# Editing a minibinder against a tRNA-specific adenosine deaminase

The target is tRNA-specific adenosine deaminase from Porphyromonas sp.: MQTPDEFFMRLALEEARLAYEEGEVPIGAVLVHRDRVVSRAHNQTERLSDPTAHAEVLCVSAASSHLDMKYLPECRLYVTIEPCAMCAGAIRWSRVAEVIYGASEEKFGYHVYSEAIIPRSCKVRGGVLEHDARALMQEFFQSKRK

The starting design is a 63-residue minibinder: GKGSITMADILAFFRAFARLQRRGASEEELHQAHRLFARIIAEDPEMPREAREELRRLIRKIS

The two are predicted to dock like this:
């Protein structure tokens, strides 16, 4: 029996695989409110020609539009890879209650710069299906090296 | 302007950072831009107007 975190992270991984199929860095996200998925998104920076079109930003923006809410209290954001500093800033602005990520990002993850970018009032945990998330990223970048 | 940092301000940094990358900035320069951004965002929630002004200066600097 998988945990709720694993269930929602698998949905985020489904989004990541869609990004992979589109030739995008395979990062996916879902936003959950009261155990219901409110929005889902994946990286689309190349497809949309928009450097802000990260999975996290698109997911938060879509949830705000869907709920007609500026801020997202009581929401949990699932993202397959540890957010970069810029996405962590967007997450801070959104005021989500929790962030759950899969694999750590050792080079440009927000922890490299400051854990405080995401405020202490927001619960953060990683490692959920991290091997699956990491494997998909590794497969993508290996395919680009030829 | 006045007030706290908005999502639009954060997205403006994303765009400025992307321009910095496209101009061939070194990895060290990219890390420094991240460190400055992180310090501004994390440093003091009680003085949001000053943080917003500092972020706008960073955006102009790296644009």
């Amino acid at each position: 029996m998988q945990t709720p975190d694993e269930f929602f992270m698998r949905l985020a991984l489904e989004e990541a695989r869609l990004a992979y199929e589109e030739g995008e860095v395979p990062i996916g996200a879902v936003l959950v409110h009261r155990d219901r998925v409110v929005s889902r998104a994946h990286n689309q920076t190349e497809r949309l020609s928009d450097p802000t079109a990260h999975a996290e930003v698109l997911c938060v923006s879509a949830a705000s539009s869907h709920l007609d809410m500026k801020y997202l209290p009581e929401c949990r954001l699932y993202v397959t890879i540890e957010p970069c500093a810029m996405c962590a800033g967007a997450i801070r602005w959104s005021r989500v209650a929790e962030v759950i990520y899969g694999a750590s990002e050792e080079k440009f993850g927000y922890h490299v710069y400051s854990e405080a970018i995401i405020p202490r009032s927001c619960k953060v945990r990683g490692g959920v299906l991290e091997h699956d998330a990491r494997a998909l990223m590794q497969e993508f970048f290996q395919s680009k090296r030829k | 302007g006045k007030g706290s940092i908005t999502m639009a301000d954060i997205l403006a940094f994303f765009r400025a950072f992307a321009r910095l990358q496209r101009r061939g900035a070194s990895e060290e320069e990219l890390h420094q831009a991240h460190r400055l951004f992180a310090r501004i965002i994390a440093e003091d929630p009680e003085m949001p107007r000053e943080a917003r002004e500092e972020l706008r200066r960073l955006i102009r600097k790296i644009s």

The target site includes helical residues Val57, Ala85, Met86, Ala90, Trp93, Tyr113 and Ile117, and loop residues Pro51, Thr52, His54, Lys107 and Phe108. Two binder helices face it. Residues named below belong to the binder if numbered under 50, and otherwise to the target.

All structures and binding effects here are predicted by computer, not measured in a laboratory. Each variant is made from, and compared with, the best design so far, called the baseline.

## Variant 1: methionine in place of Phe13, valine in place of His34, tyrosine in place of Phe37

Phe13 rests on target Met86, His34 on Ala85 and Tyr113, and Phe37 on Ala85 and Met86. Is this variant worse at binding than the baseline?

Prediction: No, they are comparable, and the baseline stays. Met13 keeps Met86, while Val34 retains only Tyr113. Tyr37 preserves the ring's contacts and hydrogen-bonds to the Ala85 backbone, so gains and losses may cancel.

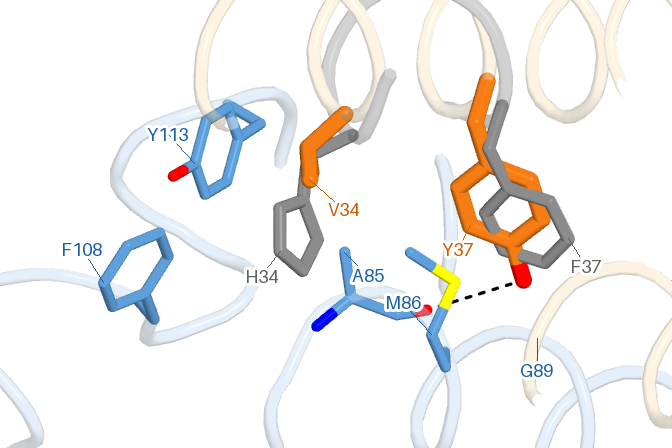
Tyrosine in place of Phe37 and valine in place of His34 near Ala85, Met86 and Tyr113, with old side chains gray, new ones orange and target residues blue. Dashes in these pictures mark polar contacts in a single prediction; the description keeps to bonds found in a majority of the models.

## Variant 2: alanine in place of Phe37

Phe37, on the second helix, covers target Ala85 and Met86. Is alanine worth trying?

Prediction: Probably not; binding falls sharply. No reliable complex emerges, likely because a methyl group cannot cover the nonpolar surface the ring did.

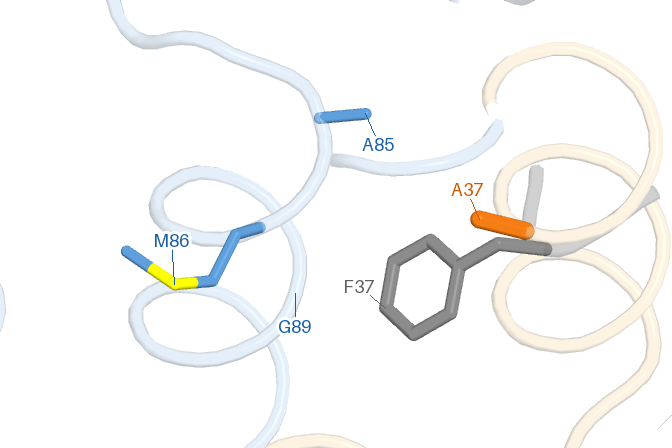
Alanine in place of Phe37, beside Ala85 and Met86.

## Variant 3: tyrosine in place of Ile5, valine in place of Leu11, phenylalanine in place of Ala38

Ile5, in a loop, grazes target Trp93. Leu11 meets Thr52, and Ala38 sits against Tyr113 and Ile117. Would this variant bind better or worse?

Prediction: Much worse, with no dependable placement on the target. A ring may not fit at position 38, though no edit is tested alone.

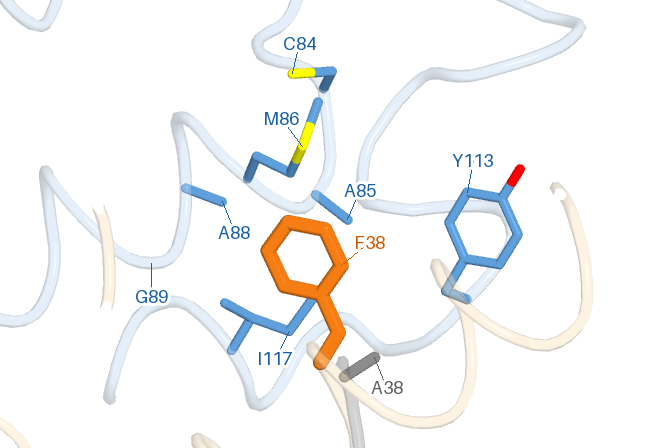
Phenylalanine in place of Ala38, overlaid on the baseline pose near Tyr113 and Ile117.

## Variant 4: lysine in place of Arg15, leucine in place of Phe37, valine in place of Ala38

Arg15 touches target Thr52, Phe37 covers Ala85 and Met86, and Ala38 meets Tyr113 and Ile117. How would you describe the impact on binding?

Prediction: Strongly negative, most likely. The binder's position becomes uncertain. Lysine conserves the charge, so the lost ring and added bulk at 38 are likelier causes.

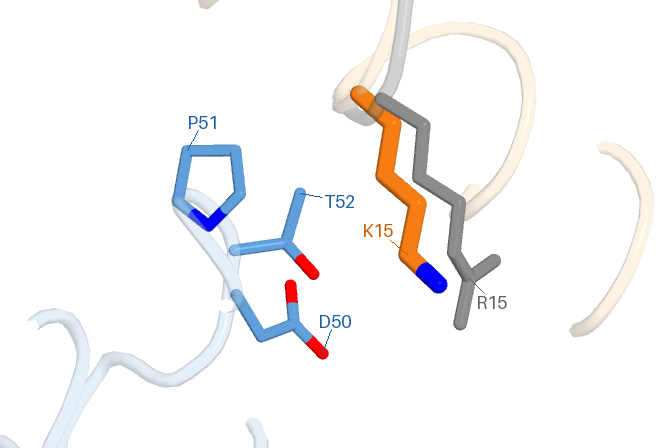
Lysine in place of Arg15, near Pro51 and Thr52.

## Variant 5: serine in place of Thr6, leucine in place of both Met7 and Phe37

Thr6 brushes target Trp93, Met7 lies on Ala90 and Trp93, and Phe37 on Ala85 and Met86. Might this variant bind more poorly?

Prediction: Yes, far poorer binding is expected, and no convincing complex forms. Losing the ring at 37 is again a suspect, but branched leucine may also fit less well than flexible Met7.

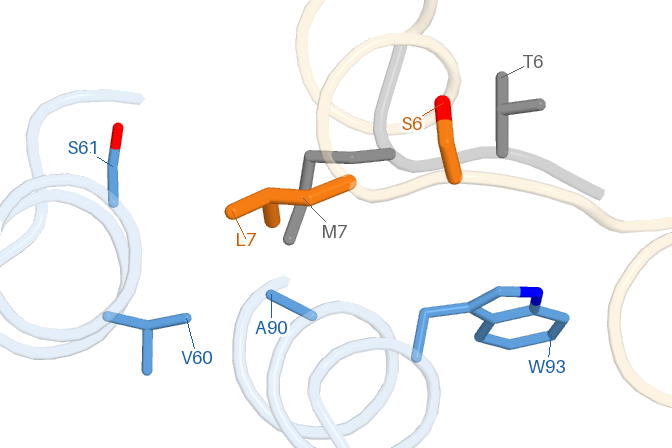
Leucine in place of Met7 and serine in place of Thr6, near Ala90 and Trp93.

## Variant 6: leucine in place of Met7, arginine in place of Leu11

On the first helix, Met7 contacts target Ala90 and Trp93, and Leu11 contacts Thr52. Would these edits leave binding unaffected?

Prediction: No, it would drop steeply. Both positions keep their partners, and Arg11 adds a hydrogen bond to Ser61, so the contacts do not explain the loss. Partly burying a charge may be costly.

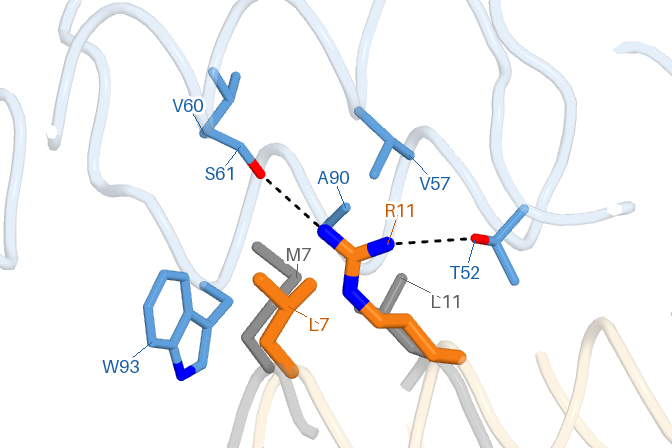
Leucine in place of Met7 and arginine in place of Leu11, near Thr52, Ser61, Ala90 and Trp93.

## Variant 7: valine in place of Phe13, phenylalanine in place of His34, glutamine in place of Ala38

Phe13 touches target Met86. His34 and Ala38 share Tyr113, also reaching Ala85 and Ile117 respectively. Is this variant worse at binding?

Prediction: Yes, far worse, with no trustworthy pose. Larger side chains at 34 and 38 may crowd Tyr113, while valine offers Met86 less surface.

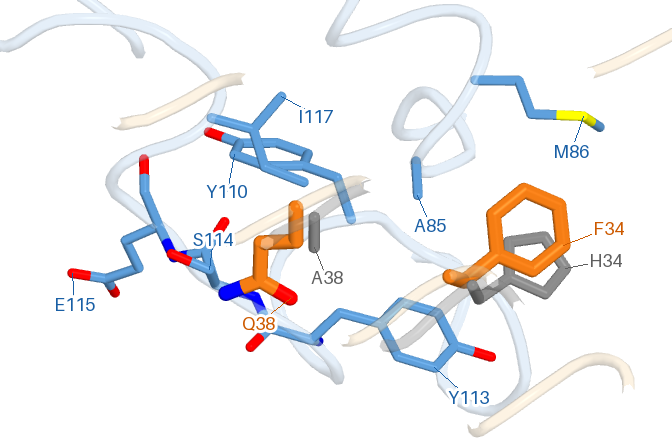
Glutamine in place of Ala38 and phenylalanine in place of His34, overlaid on the baseline pose near Ala85, Tyr113 and Ile117.

## Variant 8: isoleucine in place of Leu11, glutamine in place of Arg15

Both original residues lean on the target loop at Thr52. Is this pair worth making?

Prediction: Probably not; binding falls. Ile11 keeps Thr52, but Gln15 only skims Pro51 and Thr52. Thinner coverage of this loop may outweigh new contacts from Ile5 and Asp44 to Trp93.

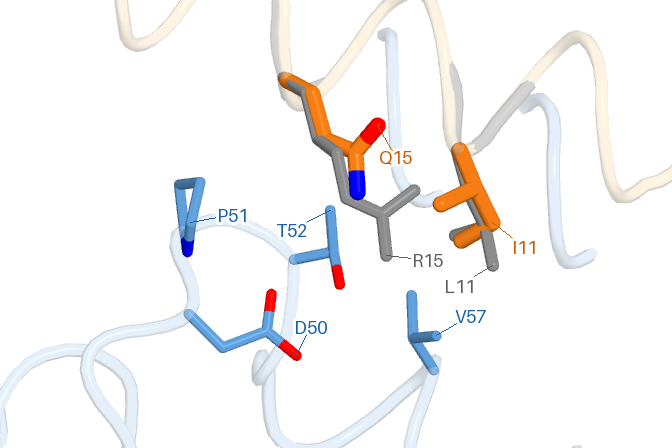
Glutamine in place of Arg15 and isoleucine in place of Leu11, near Pro51 and Thr52.

## Variant 9: glycine in place of Glu27, tyrosine in place of His34, leucine in place of Phe37

Glu27 forms a salt bridge with target Lys107. His34 touches Ala85 and Tyr113, and Phe37 touches Ala85 and Met86. Would binding be better or worse?

Prediction: Far worse, and the complex is poorly defined. Glycine cannot form the salt bridge and tends to loosen helices, but either other edit could contribute.

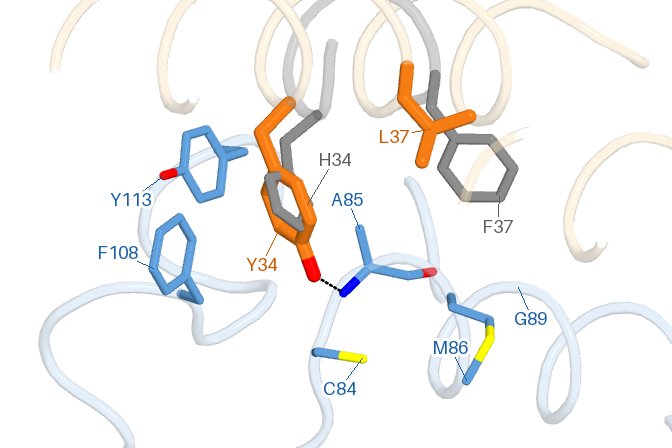
Tyrosine in place of His34 and leucine in place of Phe37, near Ala85, Met86 and Tyr113.

## Variant 10: serine in place of Thr6, methionine in place of Phe14, lysine in place of Arg35

Thr6 grazes target Trp93, and Arg35 rests on Tyr113. Phe14 nestles among Thr52, His54, Val57, Met86 and Cys87. What is the impact on binding?

Prediction: Positive, most likely, and all three edits enter the baseline. Met14 keeps every partner except Cys87, while Ser6 and Lys35 make only glancing contact. Flexible methionine may fit the pocket more comfortably, but the contacts show no obvious gain and no edit can be credited alone.

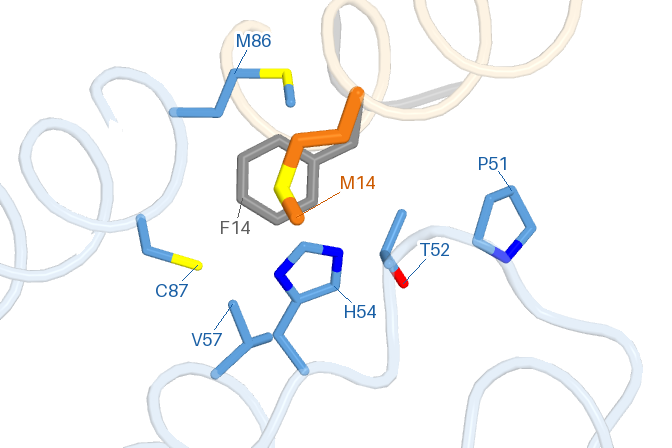
Methionine in place of Phe14, among Thr52, His54, Val57, Met86 and Cys87.

## Variant 11: glutamine in place of Ile41

In the new baseline, Ile41 lies against target Arg92 and Ile117. Might glutamine make binding poorer?

Prediction: Yes, much poorer, with no reliable pose. A polar amide probably suits the surface of Ile117 less well than a compact hydrocarbon.

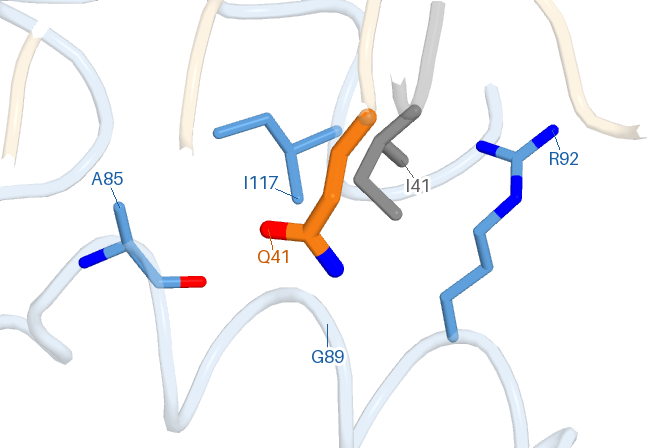
Glutamine in place of Ile41, near Arg92 and Ile117.

## Variant 12: threonine in place of Met14

Met14 reaches target Thr52, His54, Val57 and Met86. Is it true that threonine would leave binding unaffected?

Prediction: No, binding would drop greatly. Thr14 loses His54 and Val57, and binder His34 loses Ala85. Threonine seems too short and polar to fill the pocket.

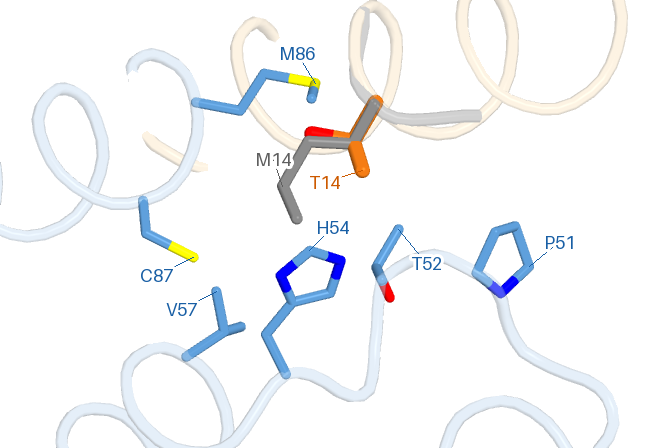
Threonine in place of Met14, near Thr52, His54, Val57 and Met86.

## Variant 13: glutamine in place of Met14

Met14 again starts among target Thr52, His54, Val57 and Met86. Is the glutamine variant worse at binding than the baseline?

Prediction: Yes, far worse. The same contacts disappear as with threonine. Glutamine is nearly methionine's length, which suggests that the pocket needs nonpolar character as well as reach.

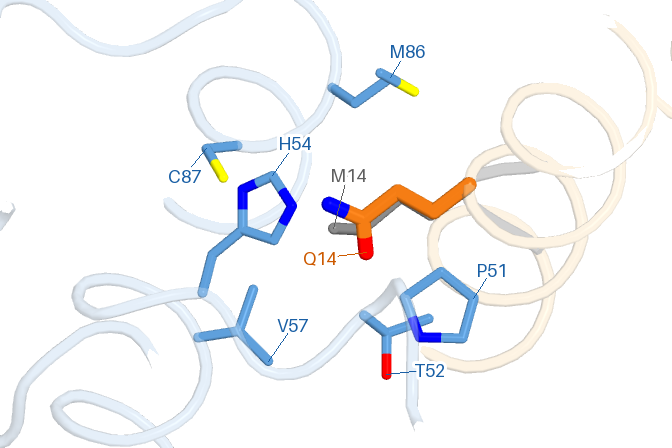
Glutamine in place of Met14, near Thr52, His54, Val57 and Met86.

## Variant 14: phenylalanine in place of Ile41

Ile41 contacts target Arg92 and Ile117. Is a ring worth trying here?

Prediction: Probably not; binding falls heavily and the pose becomes uncertain. Together with the glutamine result, this suggests that shape matters here and that being nonpolar is not enough.

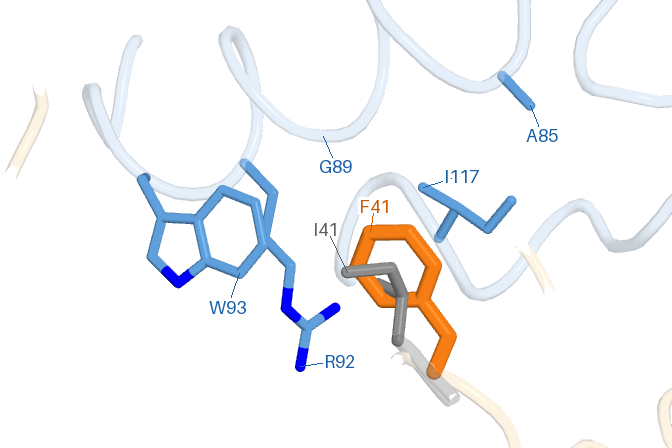
Phenylalanine in place of Ile41, near Arg92, Trp93 and Ile117.

## Variant 15: tyrosine in place of Leu11, phenylalanine in place of Leu30, glycine in place of Ala38

Leu11 meets target Thr52, Leu30 brushes Phe108, and Ala38 touches Tyr113 and Ile117. Would this variant bind better or worse?

Prediction: Much worse, without a credible complex. Glycine removes a packing methyl group and may weaken the helix, while either new ring could clash.

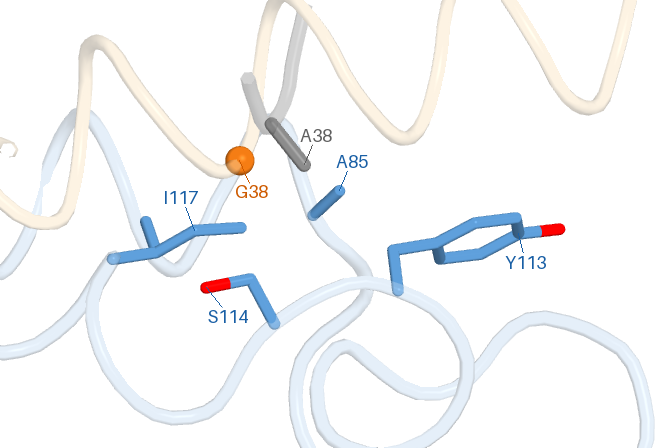
Glycine in place of Ala38, overlaid on the baseline pose near Tyr113 and Ile117.

## Variant 16: leucine in place of His34, lysine in place of Pro45

His34 now contacts target Ala85, Phe108 and Tyr113, and Pro45 rests on Arg92. How would you describe the effect on binding?

Prediction: Positive, most likely, and both edits are kept. Leu34 trades Ala85 for Met86 and retains both aromatic partners, while Lys45 only grazes Arg92. Leucine plausibly suits this greasy patch, though replacing proline may also matter.

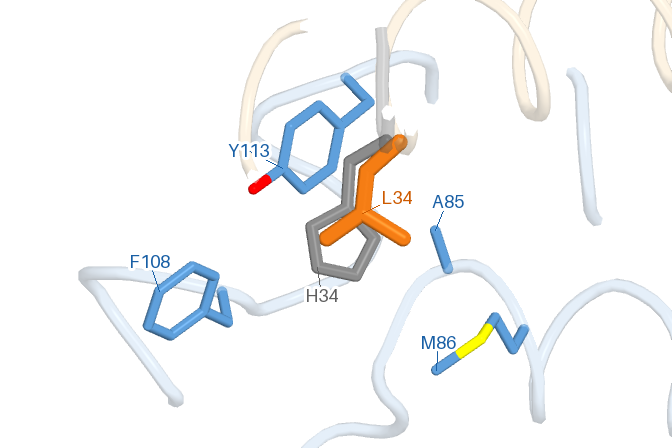
Leucine in place of His34, near Met86, Phe108 and Tyr113.

## Variant 17: tyrosine in place of Phe13, arginine in place of Lys35, leucine in place of Phe37

Phe13 touches target Met86, Lys35 skims Tyr113, and Phe37 covers Ala85 and Met86. Might this variant bind more poorly?

Prediction: Yes, poorer binding is expected. Tyr13 and Leu37 keep their partners, Arg35 settles on Tyr113, and Leu11 gains Val57, so the contacts leave the decline unexplained. Leucine may cover its patch less fully than a ring.

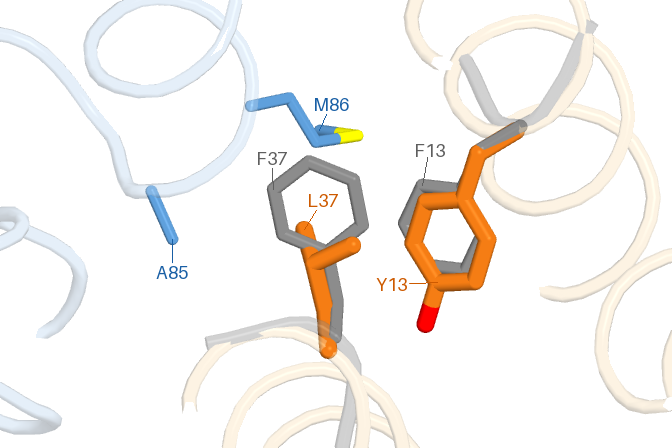
Leucine in place of Phe37 and tyrosine in place of Phe13, near Ala85 and Met86.

## Variant 18: valine in place of Ala42

Ala42, late in the second helix, only just reaches target Ser114 and Ala116. Would valine leave binding unaffected?

Prediction: No, binding would rise, and Val42 joins the baseline. It sits against Ala116 and Ile117, although Ile41 loses its own contact with Ile117. The extra methyl groups probably fill a gap at the interface's edge.

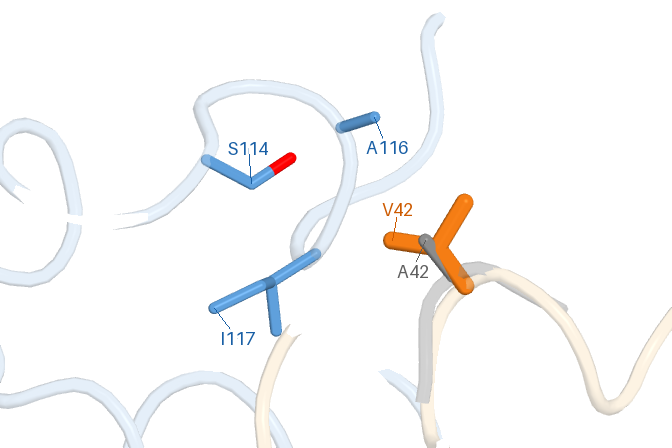
Valine in place of Ala42, near Ser114, Ala116 and Ile117.

## Variant 19: isoleucine in place of Phe37, methionine in place of Ala38

Phe37 lies on target Ala85 and Met86, and Ala38 on Tyr113 and Ile117. Is this variant worse at binding?

Prediction: Yes, far worse. Met38 spreads across Ala85, Tyr110, Tyr113, Ser114 and Ile117, but Ile37 has no lasting hold on the target. The added contacts apparently cannot replace the ring, and methionine's bulk may itself disturb the fit.

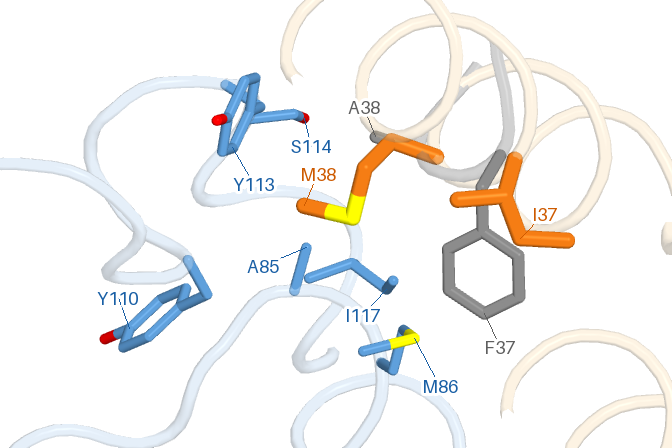
Methionine in place of Ala38 and isoleucine in place of Phe37, near Ala85, Met86, Tyr113 and Ile117.

## The final design

The best design overall is variant 18: GKGSISMADILAFMRAFARLQRRGASEEELHQALKLFARIIVEDKEMPREAREELRRLIRKIS

It carries Ser6, Met14, Leu34, Lys35, Val42 and Lys45. It is predicted to bind far better than the starting design, and its interface is modelled with confidence.

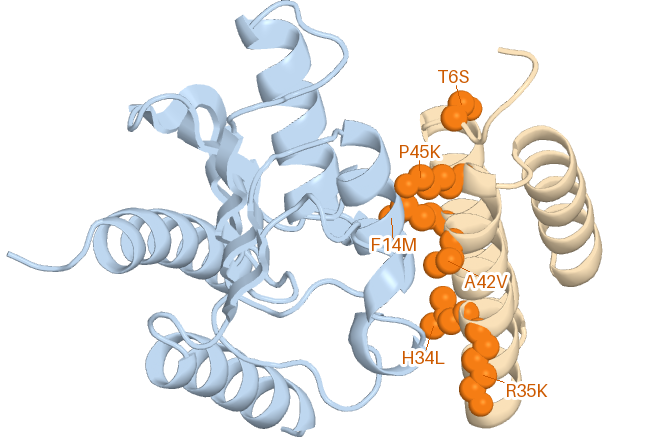
The final complex, with the target pale blue, the binder pale orange and side chains that differ from the start as orange spheres.

## What this target wants from a binder

The predictions favor a closely fitted, nonpolar face around target Met86. Binder position 14 needs a long nonpolar side chain reaching His54 and Val57: methionine or phenylalanine serves, while threonine and glutamine do not. Position 37 favors an aromatic ring over Ala85 and Met86. Position 41 prefers isoleucine to glutamine or phenylalanine, and valine improves on alanine at 42, against Ala116 and Ile117. Leucine at 34 appears to suit Phe108 and Tyr113, though it was never tested alone.

Ala38, Leu11 and Met7 are best retained, since every variant changing them is predicted to bind worse, although always alongside other edits. Ile10, Phe13 and Phe17 add nonpolar packing, while Glu27 supplies a salt bridge to Lys107 and His31 a hydrogen bond to Tyr113.

The modelling argues against polar side chains at 14 and 41, losing the ring at 37, and adding bulk at 38. Extra contacts or a new hydrogen bond do not by themselves ensure better predicted binding.